A lone arginine stands among aspartates on one helical face of the target, a YbjN domain-containing protein from Lysobacter. That face and the neighbouring strands and loops form the site for an 80-residue minibinder. All structures and outcomes here come from computation rather than experiment.

Target sequence: MRFHALAAALASLSVSMTAFAADTTSTRETDRSADPAIARQLDALKYQYEVDDDGDYKLAFDMDNGRSQLAFVISAVESFGDMKVREVWAPAYRASGTQFPAEVANKLLEDSHASKLGAWVKQGDMAVFVVKLASDASQADLSDALDFVLRTADQMENELTGKDEF

Starting binder: MSFEALKDLVSPRFRALYEEIERLLDEGDPKAGLNAIYKALDTGDLTADEDAELSRIRRAFFQEAIERFGLEWNQRAGGR

Here is the predicted structure of the unmutated complex.
């Protein structure tokens, strides 16, 4: 019998810090490019929103029992082949450290599997529920995506913490 | 499509729901109406067509609630 030596492949994943290169810009208000197509869709839906410094659209909705939930529609799009991708997401959880407790991480993975569209994503110490749409998705699709991320994030935040931080 | 126009178009499965949420709008309780729609959406036995119909009902209901009760019945002014 031959022993198979597992050659450890050196995956050189250089975590480049060059994109982190210090932004020494003052705290002055700096406009970011906001996608006006998002504004037109949200205005047609008669939703209230705030455009943040990154040009992203921030919404706050009332949920049950005096609870609230934030959602975001992201102006920047990603290219995937011929598809342009728009993100809609809502935050639900922030870990006290840089890692999620294993029970939380497993619950988020299981909820992602059960979801018809979208998944939980770890953004640093936050868990956010992300739905990805075609960038030319209809006004109705945007309405449904916002509704879904809001409900999913609020339900998960309440289940994990019982708090209303997001 | 308007919420009123749906009255004659909803499938038999959702007739009772439509009548309930219409009544809740008339009583000035759009939040209870929205919650009734969410209960129906959360059932595990909807067909794809039924799920799509409920999404249309939710969208029409939401717009009707805004028209009757203003923008803030289900939103907060300003973000965090």
């Amino acid at each position: 019998m031959r022993f198979h030596a597992l050659a450890a492949a050196l995956a050189s994943l250089s975590v480049s810090m060059t994109a982190f290169a210090a932004d020494t810009t003052s705290t002055r208000e700096t406009d970011r490019s906001a996608d006006p197509a998002i504004a037109r869709q949200l205005d047609a839906l008669k939703y209230q929103y705030e455009v943040d410094d990154d040009g992203d659209y921030k919404l706050a909705f009332d949920m049950d029992n005096g609870r609230s939930q934030l959602a975001f529609v992201i102006s920047a799009v990603e290219s995937f082949g011929d598809m342009k991708v728009r993100e809609v997401w809502a935050p639900a959880y922030r870990a006290s450290g840089t890692q999620f407790p294993a029970e939380v991480a497993n619950k988020l993975l299981e909820d992602s599997h059960a979801s018809k569209l979208g998944a939980w994503v770890k953004q640093g110490d936050m868990a956010v529920f992300v739905v990805k749409l075609a960038s030319d998705a209809s006004q109705a699709d945007l309405s449904d995506a916002l509704d879904f991320v809001l409900r999913t994030a609020d339900q998960m935040e309440n289940e994990l913490t019982g708090k209303d931080e997001f | 499509m308007s919420f009123e126009a749906l009255k004659d178009l909803v499938s038999p499965r959702f007739r009772a729901l439509y009548e309930e949420i219409e009544r809740l709008l008339d009583e000035g309780d759009p939040k209870a109406g929205l919650n009734a729609i969410y209960k129906a959406l959360d059932t595990g036995d909807l067909t794809a067509d039924e799920d799509a119909e409920l999404s249309r009902i939710r969208r029409a209901f939401f717009q009707e609630a805004i028209e009757r009760f203003g923008l803030e019945w289900n939103q907060r002014a300003g973000g965090r």

Each step places mutations in the template, the best binder so far.

## Step 1

What follows from K to R at position 31, R to K at 58 and I to F at 66?

Result: Predicted affinity falls sharply, and the template stays. In the template, K31 hydrogen-bonds to target D62's backbone, I66 rests on target K46, and R58 engages target S143, D144 and D147. Lysine may be unable to reproduce arginine's spread of bonds, but the variant cannot be placed reliably and no mutation is isolated.

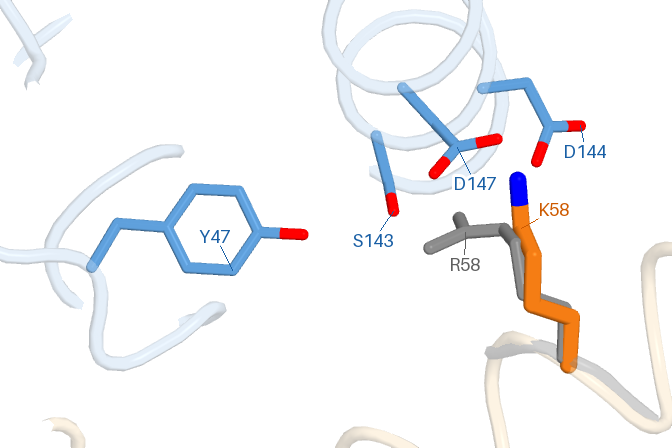
R to K at 58 on the template's pose, near target Y47, S143, D144 and D147 (old side chain gray, new orange, target blue). Dashes in these pictures mark polar contacts in a single prediction; the discussion ignores those that don't recur across predictions.

## Step 2

What does N to V at position 74 do?

Result: Predicted affinity rises, and V74 is kept. This loop residue retains its backbone hydrogen bond with target D62 and now packs against target F61, a nonpolar contact that may explain the gain.

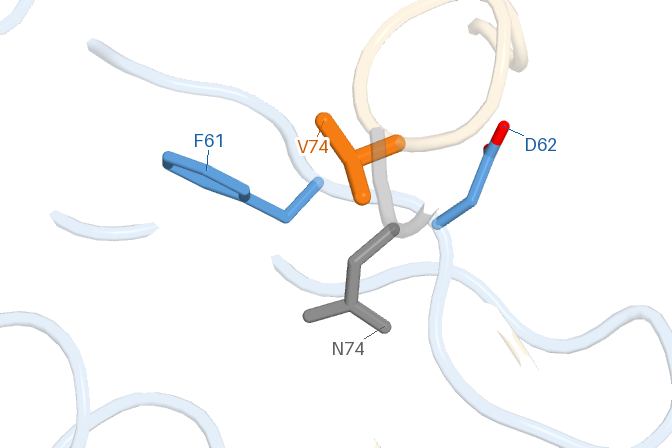
N to V at 74, beside target F61 and D62.

## Step 3

How do N to R at position 35 and R to S at 80 fare?

Result: Both enter the template as predicted affinity rises. On binder helix 3, residue 35 trades a hydrogen bond with target D64 for a salt bridge and packing. Terminal residue 80 only grazes the target either way, so the charge pair is the likelier cause.

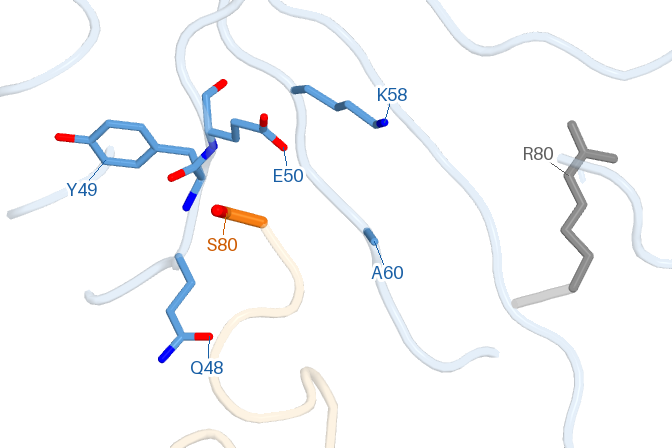
R to S at 80, with the old binder on the new pose, near target Y49 and E50.

## Step 4

What about Y to W at position 38, L to P at 71 and V to N at 74?

Result: Predicted affinity rises, and all three are carried forward. In helix 3, W38 keeps tyrosine's contacts with target D147 and R151, and its larger ring also reaches target M63 and L150. The loop mutations preserve contacts with target Q48 and D62. Binder R35 gains a salt bridge to target D154, though it nears the like-charged target R67. Broader packing plausibly helps, but the credit cannot be divided.

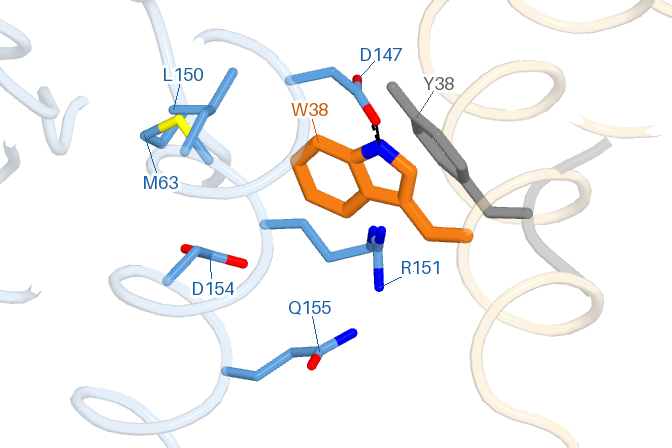
Y to W at 38, among target M63, D147, L150 and R151.

## Step 5

What happens with K to A at position 31 and L to N at 41?

Result: Predicted affinity falls, so neither is kept. Alanine gives up lysine's hydrogen bond and salt bridge with target D62. Binder N41 still lies against target R151, but binder D42 loses its bridge to that arginine. Either loss from helix 3 could matter.

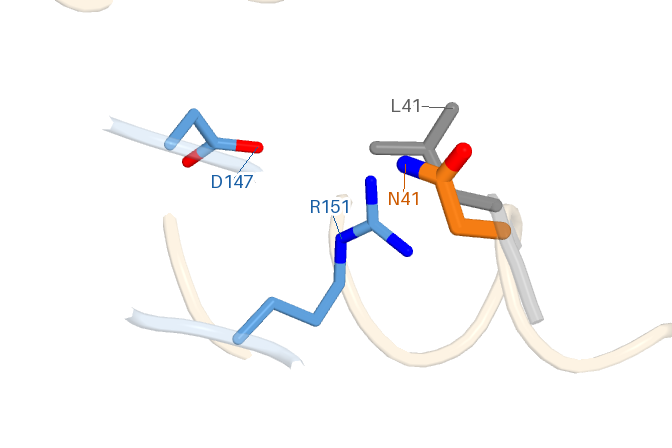
L to N at 41, near target D147 and R151.

## Step 6

Where do L to S at position 41, R to M at 58 and I to M at 66 lead?

Result: Predicted affinity falls steeply, and the template is unchanged. No dependable complex emerges. Methionine lacks the charge that pairs binder R58 with target D144 and D147, a likely cost, although packing on target R151 and K46 by the other two positions may also suffer.

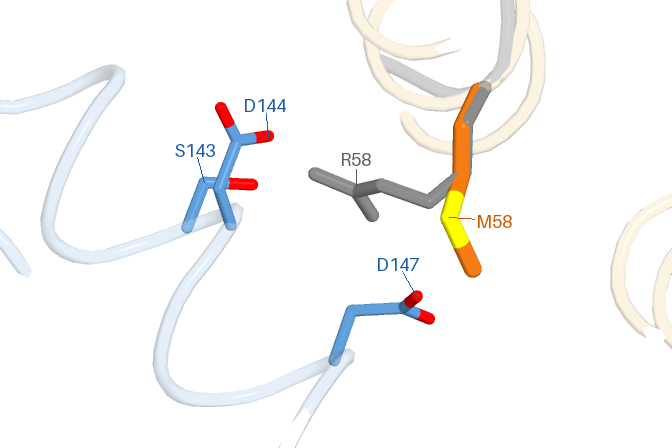
R to M at 58 on the template's pose, near target S143, D144 and D147.

## Step 7

What comes of L to F at position 41 and E to Y at 72?

Result: The pair is set aside as predicted affinity falls. F41 packs on target R151 as leucine does, and loop residue 72 extends its reach from target Q48 to K46 and Y47. However, binder D42 loses its bridge to target R151, and binder Q63 its hydrogen bond to target L45. The added aromatic packing apparently fails to compensate.

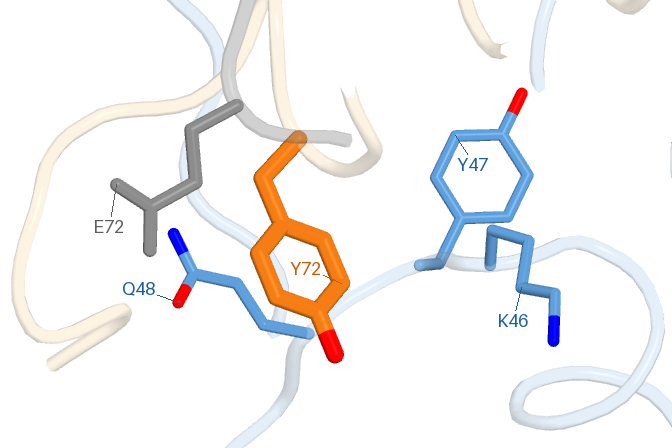
E to Y at 72, beside target K46, Y47 and Q48.

## Step 8

How does the binder respond to R to Q at position 35 and E to S at 72?

Result: Its predicted affinity falls, and the template stands. Neutral Q35 touches target D64 but cannot form arginine's salt bridges with D64 and D154. Short S72 scarcely reaches target Q48, where glutamate packs, so both mutations may contribute.

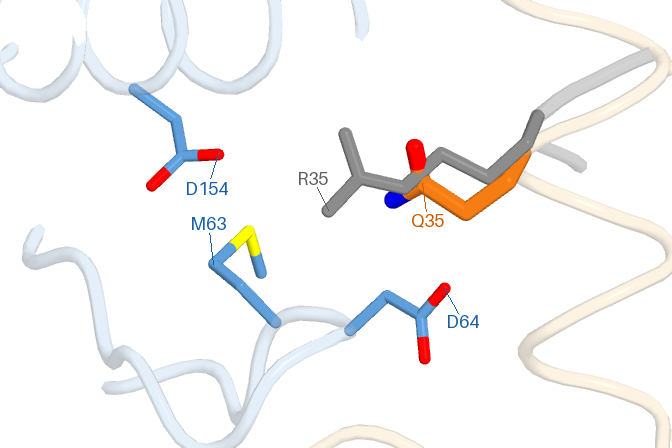
R to Q at 35, near target M63, D64 and D154.

## Step 9

What is the effect of F to E at position 62 and S to R at 80?

Result: Predicted affinity rises, making this the template. On binder helix 4, E62 still packs against target Y47 and adds a hydrogen bond that phenylalanine cannot offer. R80 only brushes the target, but binder G78 gains backbone hydrogen bonds with target Q48 and E50. The benefit could come from either region.

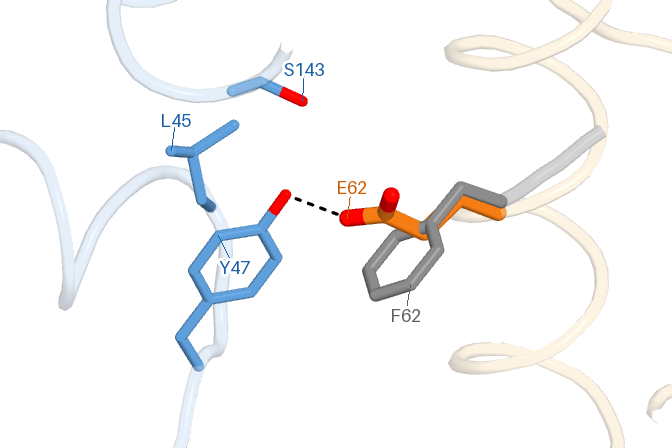
F to E at 62, near target L45, Y47 and S143.

## Step 10

What do R to P at position 59 and R to D at 76 bring?

Result: Predicted affinity falls a long way, and both are dropped. The variant has no trustworthy placement. In the template, R59 forms a salt bridge with target D144, and R76 with target D62. Proline may distort helix 4 as well as removing a charge, while aspartate would set acid against acid.

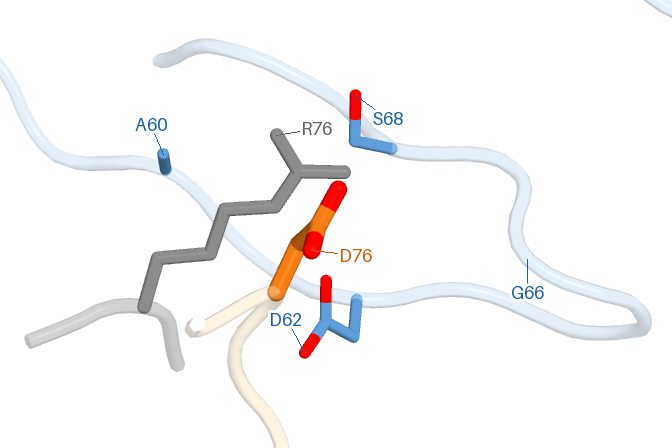
R to D at 76 on the template's pose, near target A60, D62, G66 and S68.

## Step 11

What does R to E at position 35 do?

Result: Predicted affinity falls, so R35 remains. The bridges to target D64 and D154 vanish, and glutamate puts a negative charge beside D64. This lone mutation supports the inference that the patch prefers a positive partner.

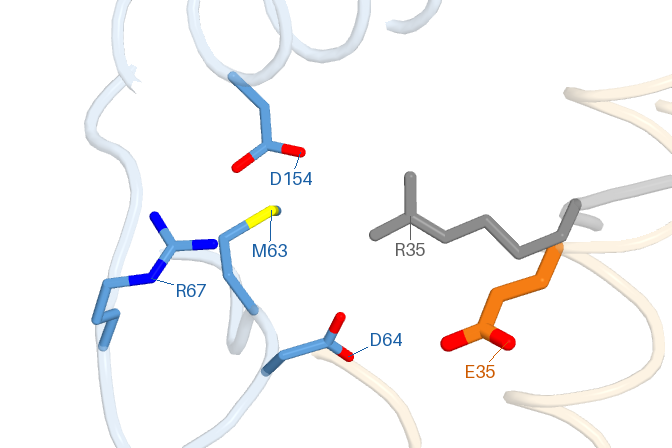
R to E at 35, near target D64, R67 and D154.

## Step 12

How about S to H at position 55, G to H at 78 and G to I at 79?

Result: None is retained, because predicted affinity falls. H55 and I79 turn glancing contacts into packing, on target D144 and around target E50 respectively. Yet residue 78 loses its backbone bonds with target Q48 and E50, and binder R35 its bridge to target D154. Glycine's flexibility may be what lets the binder's tail align with the strand.

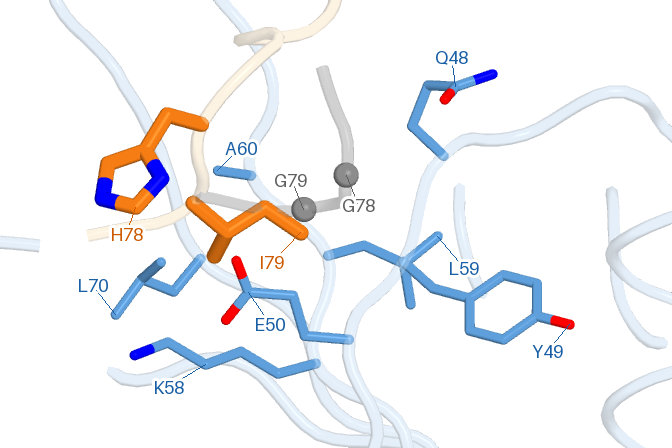
G to I at 79 and G to H at 78, near target Q48, Y49, E50, K58 and A60.

## Step 13

What follows R to Y at position 58 and G to Q at 79?

Result: Predicted affinity falls heavily, leaving the template in place. The binder's position becomes uncertain. Tyrosine cannot replace arginine's salt bridges to target D144 and D147, whereas G79 hardly meets the target. That points to position 58, though losing glycine could also matter.

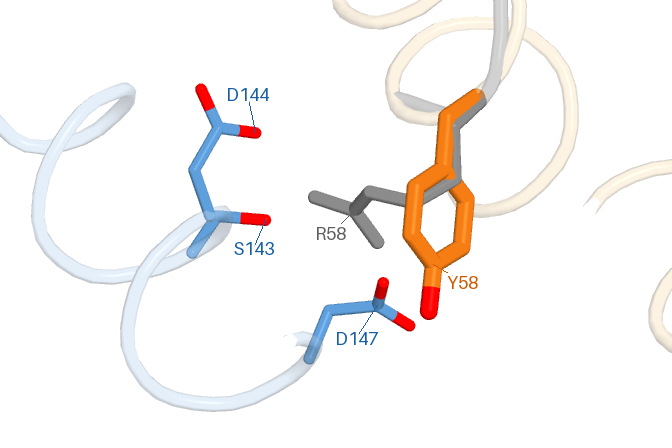
R to Y at 58 on the template's pose, near target S143, D144 and D147.

## Step 14

How do R to W at position 35, D to Q at 42 and P to S at 71 compare?

Result: All are discarded as predicted affinity falls sharply. W35 lies on target D64 without arginine's salt bridges, and Q42 gives up aspartate's bonds with target R151 and Q155. S71 adds a hydrogen bond to target Q48, seemingly too little to offset the lost charge pairs.

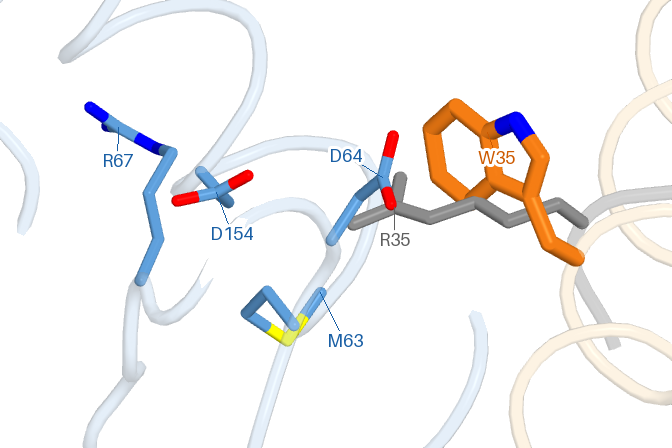
R to W at 35, near target D64, R67 and D154.

## Step 15

What happens with Q to W at position 63?

Result: Predicted affinity falls, and Q63 stays. Tryptophan leans on target K46 but loses glutamine's hydrogen bond to target L45's backbone. Its helix 4 neighbours also lose packing on target Y47 and D144, suggesting that the bulky ring unsettles the fit.

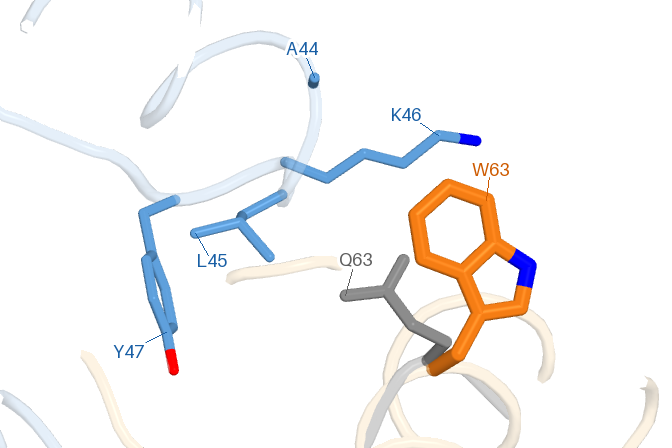
Q to W at 63, beside target L45, K46 and Y47.

## What the target wants

The best design comes from step 9 and differs from the start by R35, W38 and E62. Its predicted affinity is far higher than the start's.

Final binder: MSFEALKDLVSPRFRALYEEIERLLDEGDPKAGLRAIWKALDTGDLTADEDAELSRIRRAFEQEAIERFGPEWNQRAGGR

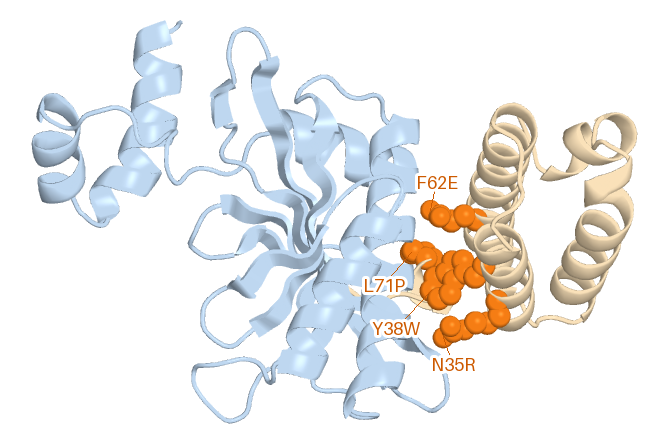
The final complex, with the target pale blue, the binder pale orange and side chains that differ from the start as orange spheres.

The predictions favor binder arginines facing the target's aspartates: R35 at D64 and D154, R58 at D144 and D147, R59 at D144, and R76 at D62. Every variant lacking R58 fares far worse, though each carries other mutations too.

Around target R151, they favor a large aromatic at binder position 38, leucine at 41 and an acid at 42. Along the target's loop and strands, they favor hydrogen bonds from binder E62 and Q63 and from the tail's backbone, with glycine at 78.

They disfavor neutralizing or reversing paired charges, adding bulk at the expense of hydrogen bonds and, possibly, proline within helix 4.